A protein surface that mixes aromatic rings with charges asks two things of a binder: cover the greasy parts, and leave no polar group buried without a partner. The site here, on a DNA repair protein from Allopontixanthobacter, posed that problem with phenylalanines on a helix, a tyrosine in a loop, and acidic and basic side chains around them.

Target sequence: MPLADPRFLTFVRSHFENAREERLHVTYLDSAGHYLADETLATGLTHCAATRARTLFAKAMAADAKGFILAHNHPSGICRPSEDDIRSTDRVRHLAAALDIPLIDHLIVTTAHIYSMQSGRLL

Starting minibinder, 86 residues: MNRTIPESYTLESIREVVRELKEQASGLSPMQIESSKSGRRIHIFYNRKKGELVIRSFDPKTNQQKKESVPADDVEAILEVIKRMQ

This is the structural model for those sequences.
């Protein structure tokens, strides 16, 4: 299951279309990489990458998730991770590994592009 | 790129949507419906574990979203959810 699937990417973009502020979204997956659930975790004045780890993993457990994909937007249009994005993603990745619910990717979304932190490339 | 289903929905067209979602190999590729009247986008996922469709509607003008889960074998209920979300 490649994250470059255009239907999935269009779905991801829809969460951020015309958003004026940063939002954090998660898609939860089963062990085969199939969709289980998706949630908006943060909206508004929270910093980009400010992950509510408690909520993220509580919802992962409620969905019986075996992995998840994070996405957030940069209203600025800069489709590159900030230093804070890198640090918070690393923190979430370590927590996820400890809980055996791995972070599959963290996507940064702008109007023009989607950047994959896992691959280090635009999709 | 995106699969788009006509706005005029019948029970038969909904059965085809459900069949296609169940047969997709990736399990992460939603079906998409666009309303020409409202501009809303509807994405449909199949949760194989629960046997449910998760139907999400996005309003591009207001950024509001709707989400509803419905049993995948209840074609009439699926049709009604899609109508409400347009």
């Amino acid at each position: 299951m490649p994250l470059a699937d255009p239907r999935f990417l269009t779905f991801v973009r829809s969460h951020f279309e015309n958003a004026r502020e940063e939002r954090l979204h998660v898609t939860y997956l089963d062990s085969a990489g199939h969709y289980l659930a998706d949630e908006t975790l943060a909206t508004g004045l929270t910093h980009c990458a400010a992950t509510r780890a408690r909520t993220l993993f509580a919802k992962a457990m409620a969905a019986d998730a075996k992995g998840f994909i994070l996405a957030h937007n940069h209203p600025s249009g800069i489709c590159r991770p900030s230093e804070d994005d890198i640090r918070s993603t690393d923190r979430v990745r370590h927590l996820a590994a400890a809980l055996d619910i791995p972070l599959i990717d963290h996507l940064i979304v702008t109007t023009a592009h989607i950047y994959s932190m896992q691959s280090g490339r635009l999709l | 790129m995106n699969r788009t289903i006509p706005e005029s929905y019948t029970l038969e067209s909904i059965r085809e949507v459900v069949r296609e979602l169940k047969e997709q190999a990736s399990g992460l590729s939603p079906m998409q419906i666009e309303s020409s009247k409202s501009g809303r986008r509807i994405h449909i996922f199949y949760n194989r574990k629960k046997g449910e469709l998760v139907i999400r509607s996005f309003d591009p003008k207001t950024n509001q979203q709707k989400k509803e889960s419905v049993p995948a074998d209840d074609v009439e209920a699926i049709l009604e959810v899609i109508k409400r979300m347009q």

The structures and outcomes that follow were computed, not measured, with each effect coming from a comparison of predicted interfaces.

The starting binder laid its second and third strands across the target's F11, H15 and Y35, while the loop holding binder residues 27 to 30 reached the target's R7 and F8. Each trial made one or more swaps in the incumbent, the best design so far, and only an improvement replaced it.

## Trial 1: K49R

Against the target, the K49R variant was predicted to perform on par with the incumbent. The binder's loop lysine had rested on target L36 and formed a salt bridge with target D64. Arginine kept both and added hydrogen bonds to the backbone of target A63 and D64. Either positive side chain seemed to serve, and the lysine stayed.

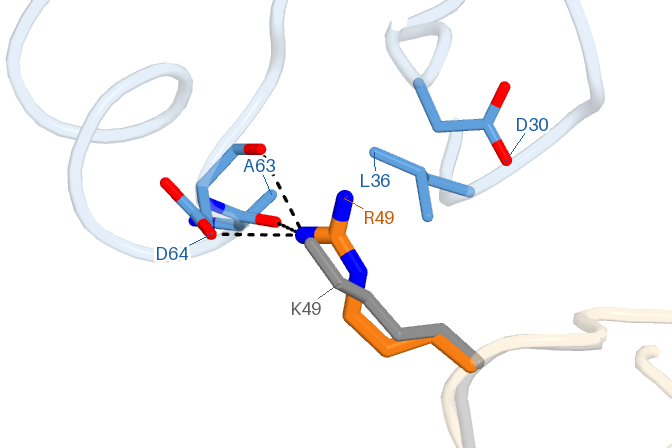
K49R near target L36, A63 and D64, with the old side chain gray, the new one orange and target residues blue. Throughout, dashed lines are the polar contacts of just the one model drawn; only those that persist from model to model count as bonds in the text.

## Trial 2: N47L

With N47L built in, the binder was expected to be an unchanged partner for the target. The asparagine, on the second strand, had touched target L36 and hydrogen-bonded to its backbone. Leucine cannot make that bond with its side chain, and it settled against target H34 as the pose shifted. New contacts elsewhere, including binder Q24 with target R7, may have offset the loss.

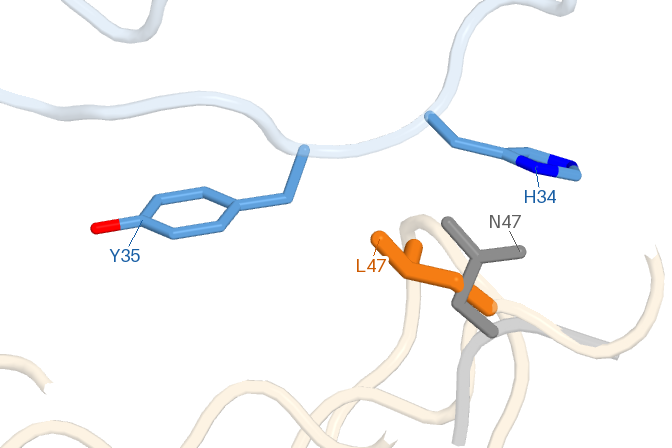
N47L near target H34 and Y35, with the old binder laid onto the new pose.

## Trial 3: L28M

L28M made predicted binding deteriorate. The binder's loop leucine had nestled among target F8, L29 and Y35. Methionine kept F8 and L29 and reached target P2 and L3, but let go of Y35. A compact, branched side chain probably suited this hydrophobic patch better than a long, flexible one.

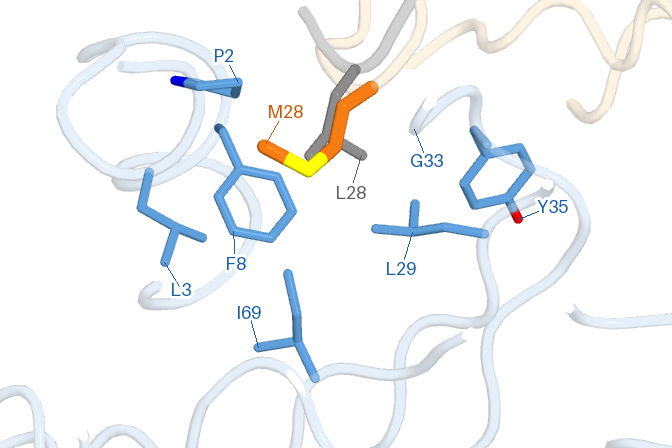
L28M among target P2, L3, F8, L29 and Y35.

## Trial 4: R56T

Next came R56T, which enhanced predicted binding and became the incumbent. On the binder's third strand, the arginine had leaned on target H15, hydrogen-bonded to the backbone of target D38 and formed a salt bridge with its side chain. Threonine gave all that up and merely grazed target F11.

The clue lay nearby: binder K67 moved its salt bridge from target E39 to D38, and the backbone of binder P30 gained a hydrogen bond to target R7. Perhaps the bulky arginine had crowded the interface while doing a job that the lysine could take over. Threonine is also naturally at home in a strand.

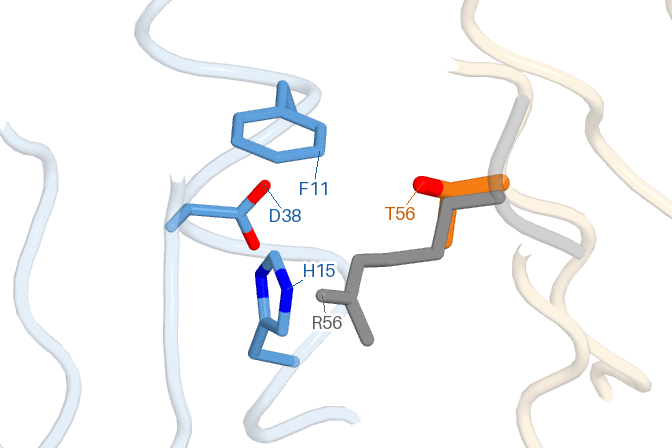
R56T beside target F11, H15 and D38.

## Trial 5: P30T+Q32F+F45M

P30T+Q32F+F45M likely made the binder looser than the incumbent. Threonine 30 still touched target R7 but lacked the proline's backbone hydrogen bond. Glutamine 32 had only brushed target T10, and phenylalanine there found no lasting partner. Methionine 45 met target F11 and Y35 as the old ring had, while binder F58 lost hold of F11. Poorer aromatic packing was plausible, but no single swap could be blamed.

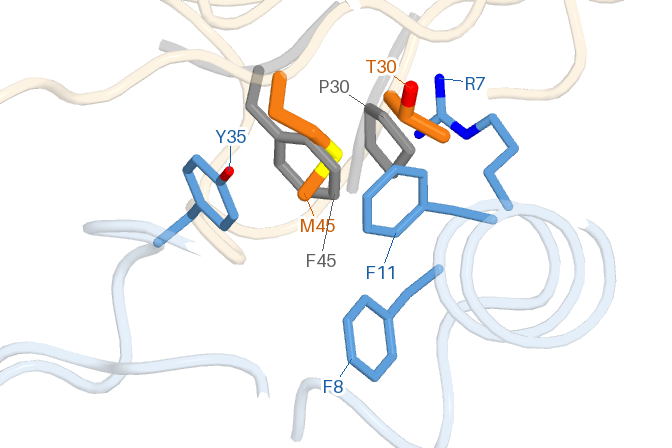
F45M and P30T near target R7, F8, F11 and Y35.

## Trial 6: S29A

Relative to the incumbent, S29A gave an equivalent binder in the prediction. The loop serine had hydrogen-bonded to target D5 and R7, whereas alanine simply lay against R7. Those bonds looked dispensable, perhaps because water can satisfy such charged groups about as well as a hydroxyl can.

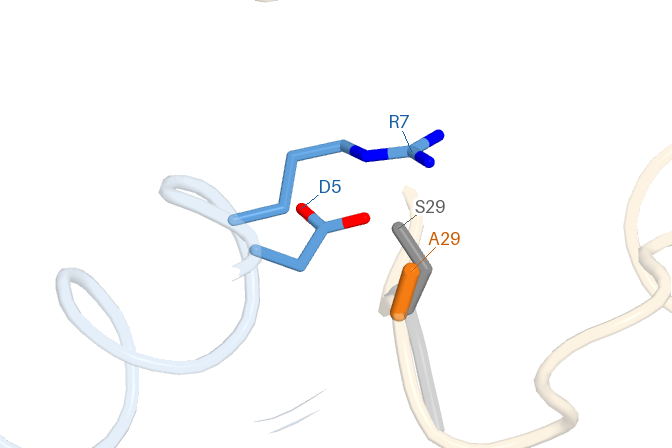
S29A next to target D5 and R7.

## Trial 7: V54T

The V54T variant was modelled as performing level with the incumbent. Valine and threonine have nearly the same shape, and both sat against target Y35 from the binder's third strand. Shape seemed to matter more here than strict hydrophobicity, although binder S29 and P30 lost their hydrogen bonds to target R7.

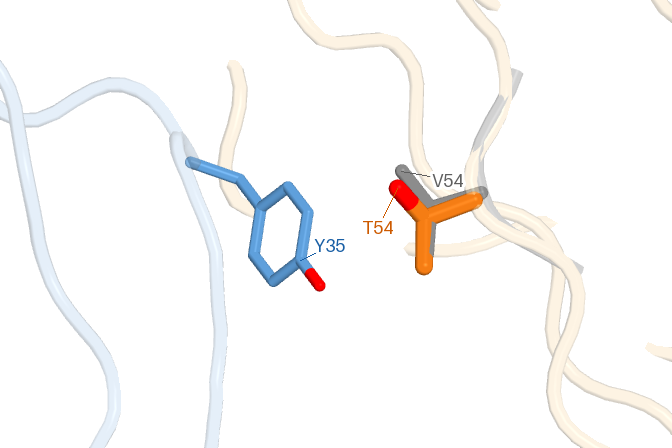
V54T against target Y35.

## Trial 8: P30Y

Given P30Y, the target was predicted to find the binder a much looser partner. Tyrosine preserved the proline's contacts with target R7 and extended to target F11. Its neighbors suffered, however: binder L28 left target L29, and binder S29 lost its bonds to target D5 and R7. Since alanine had shown those bonds to be expendable, the likelier trouble was a loop distorted by trading a rigid proline for a large ring.

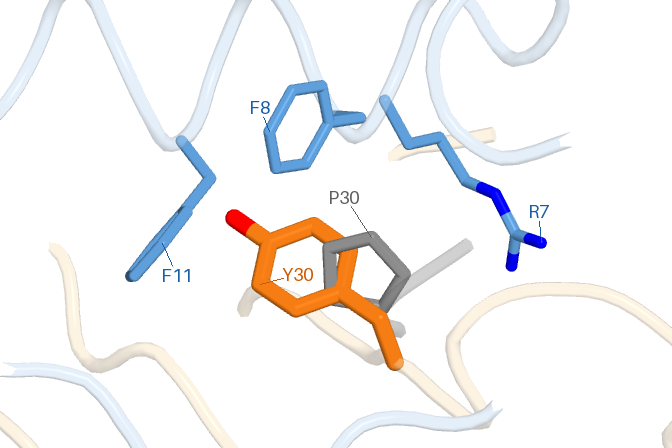
P30Y beside target R7, F8 and F11.

## Trial 9: M1F

With M1F, computed binding held steady. The binder's first residue had hardly reached target R7. As phenylalanine it hydrogen-bonded to R7 through its backbone, which needs no particular side chain. Meanwhile binder P30 lost its own bond to R7, and binder K67 lost its bond to the backbone of target D38.

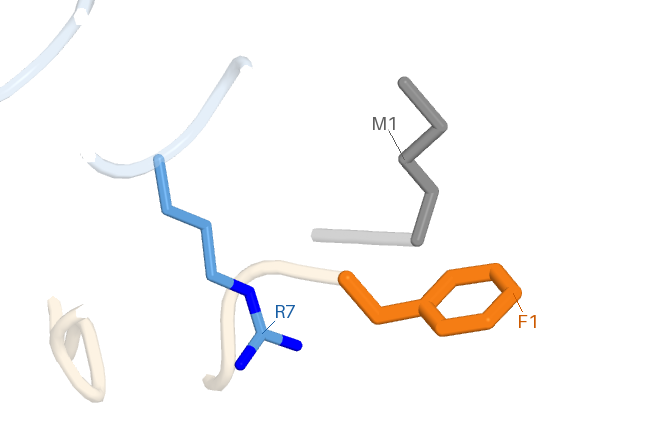
M1F near target R7, with the old binder laid onto the new pose.

## Trial 10: S29G+F45Y+N63F

This trial examined S29G+F45Y+N63F, and predicted binding was greatly diminished. The binder adopted a different pose. Glycine 29 abandoned target D5 and R7 and ended up just within reach of target T40. Tyrosine 45 left target F11 and Y35 for H15 and N18. Phenylalanine 63, replacing an asparagine bonded to the backbone of target H15 and E17, landed on target R7, F8, F11 and Y35. The new ring may have competed for that aromatic patch, but the swaps could not be separated.

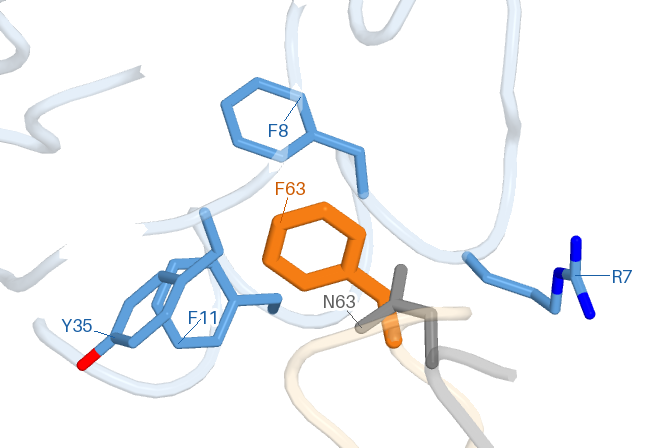
N63F among target R7, F8, F11 and Y35, with the old binder laid onto the new pose.

## Trial 11: K67N

K67N likely made the binder far looser. From the fourth strand, the lysine had formed a salt bridge with target D38 and a hydrogen bond to its backbone. Asparagine still hydrogen-bonded to both parts of D38, but carried no charge. Binder H43 and F58 also slipped off target T10 and F11, respectively. With R56 gone, K67 had supplied the only salt bridge to D38, and neutral hydrogen bonds were apparently a poor substitute.

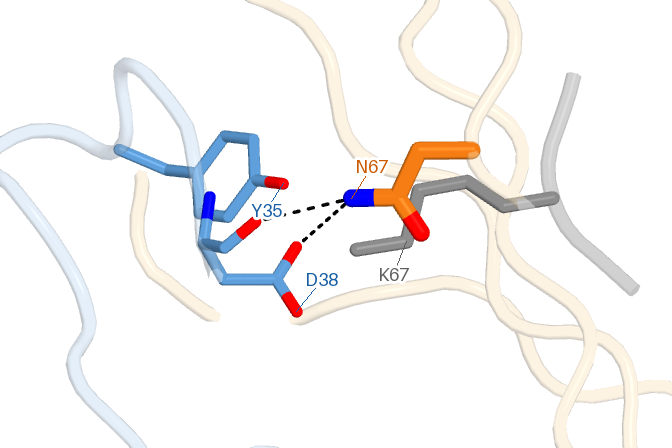
K67N near target Y35 and D38.

## Trial 12: N2H+L28W+T56A

Compared with the incumbent, N2H+L28W+T56A made a far poorer binder in the model. Position 2 went from faint contact with target R7 to nothing steady, and alanine 56 skimmed target F11 just as threonine had. The conspicuous change was tryptophan 28, which left target F8 and Y35 and lay against target M1, P2, L29 and G33. That echoed methionine's loss of Y35 and suggested a poor fit, though the other swaps may have contributed.

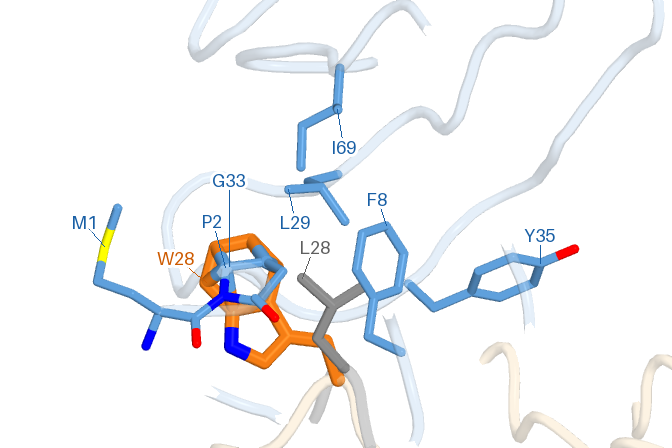
L28W among target M1, P2, F8, L29, G33 and Y35.

## Trial 13: I5N+H43F+N63I

The I5N+H43F+N63I variant was predicted to outperform the incumbent, and took its place. Binder position 5 had no lasting target contact before or after. On the second strand, phenylalanine 43 kept the histidine's packing on target T10 and F11 and replaced its hydrogen bond to target S14 with nonpolar contact. Isoleucine 63 traded the asparagine's bonds to the target backbone for packing on target A19 and R23.

Binder F45 also reached target F8, and the backbone of binder T62 bonded to target N18. Better hydrophobic cover of the target's helix was a reasonable explanation, but the gain belonged to the set as a whole.

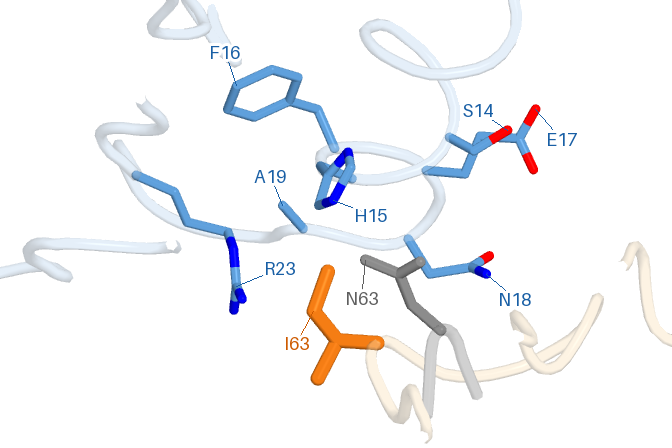
N63I beside target H15, E17, N18, A19 and R23.

## Trial 14: N5I+T56R+I63G

Carrying N5I+T56R+I63G, the binder was expected to be a looser partner. Position 5 again stayed clear of the target, and glycine 63 gave up target A19 and R23. Arginine 56 touched target F11 and reclaimed target D38, while binder K67 lost its salt bridge there. Binder R3 also came close to the like charge of target R7. The result fitted the idea that arginine 56 competes with K67, without isolating it.

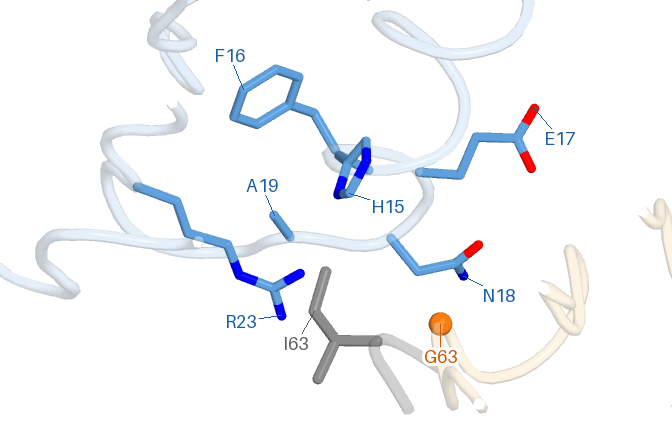
I63G near target E17, N18, A19 and R23.

## Trial 15: P30E+F58I+P60A

Under P30E+F58I+P60A, modelled binding deteriorated sharply. Proline 30 had rested on target R7 and F8. Glutamate formed hydrogen bonds involving both, but put a negative charge near target D5, and binder L28 and S29 lost contacts as they had with P30Y. Isoleucine 58 held target S14 and H15 but missed F11, which the phenylalanine had reached. Alanine 60 kept the backbone bond to target N18. Repulsion, a disturbed loop and thinner cover of F11 were all possible causes.

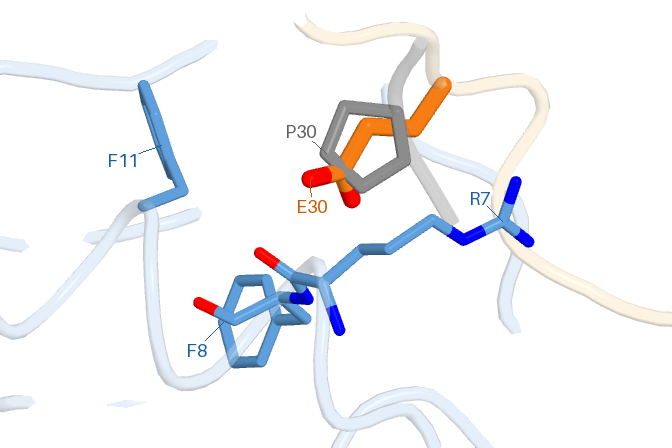
P30E beside target R7, F8 and F11.

## Trial 16: I63G

Here I63G was examined alone, and predicted binding was essentially unaffected. Glycine lost the isoleucine's packing on target A19 and R23 and only brushed target E17 and N18. That packing therefore seemed to add little. By inference, H43F became the likeliest source of the gain in trial 13, and T56R of the loss in trial 14, since position 5 made no steady contact.

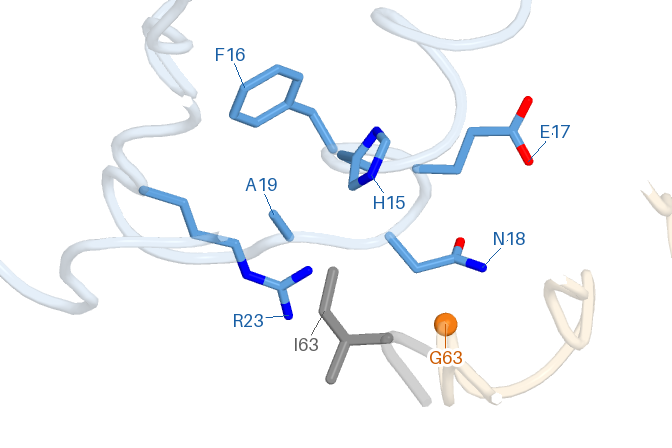
I63G with target E17, N18, A19 and R23 nearby.

## Trial 17: K49R

K49R, tried on the newer incumbent, likely made the binder neither tighter nor looser. As before, arginine retained the contact with target L36 and the salt bridge to target D64, and added hydrogen bonds to the backbone of target A63 and D64. The extra bonds again brought no evident benefit.

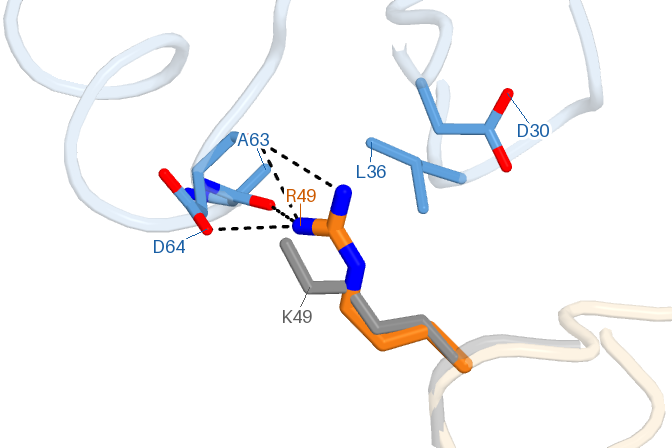
K49R near target L36, A63 and D64.

## What the target wants

The best design was the one from trial 13, carrying I5N+H43F+R56T+N63I. It was predicted to bind far better than the starting design, with a confidently modelled interface.

Final sequence: MNRTNPESYTLESIREVVRELKEQASGLSPMQIESSKSGRRIFIFYNRKKGELVITSFDPKTIQQKKESVPADDVEAILEVIKRMQ

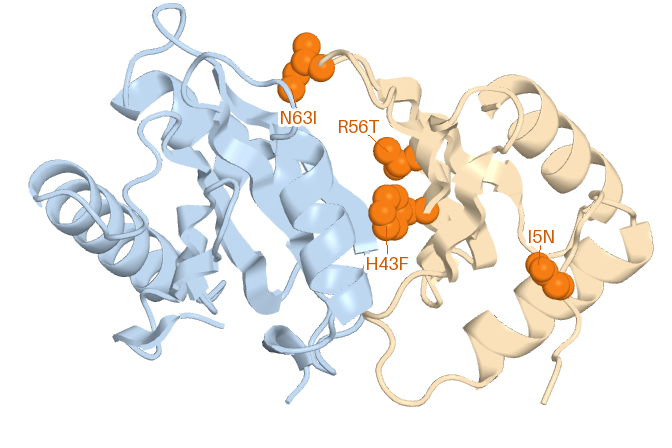
The whole final complex, with the target pale blue, the binder pale orange and side chains that differ from the start as orange spheres.

The predictions favor a hydrophobic core over the target's F8, F11 and Y35. Phenylalanines at binder positions 43, 45 and 58 supplied much of it, though none was tested alone. Leucine looked best suited to binder position 28 and proline to 30, in a loop whose G27 paired with the backbone of target Y35. At binder position 54, valine or threonine served.

Around that core, they favor a lysine at binder position 67 for target D38, with a small residue such as threonine at 56. Lysine and arginine at binder position 49 did equally well opposite target D64. Binder positions 1, 29, 47 and 63 each tolerated a change of chemistry.

They argue against larger or longer side chains at binder positions 28 and 30, an arginine at 56, removing the charge at 67 and, more tentatively, an acid near target D5. Added hydrogen bonds alone were a poor guide to which design would come out ahead.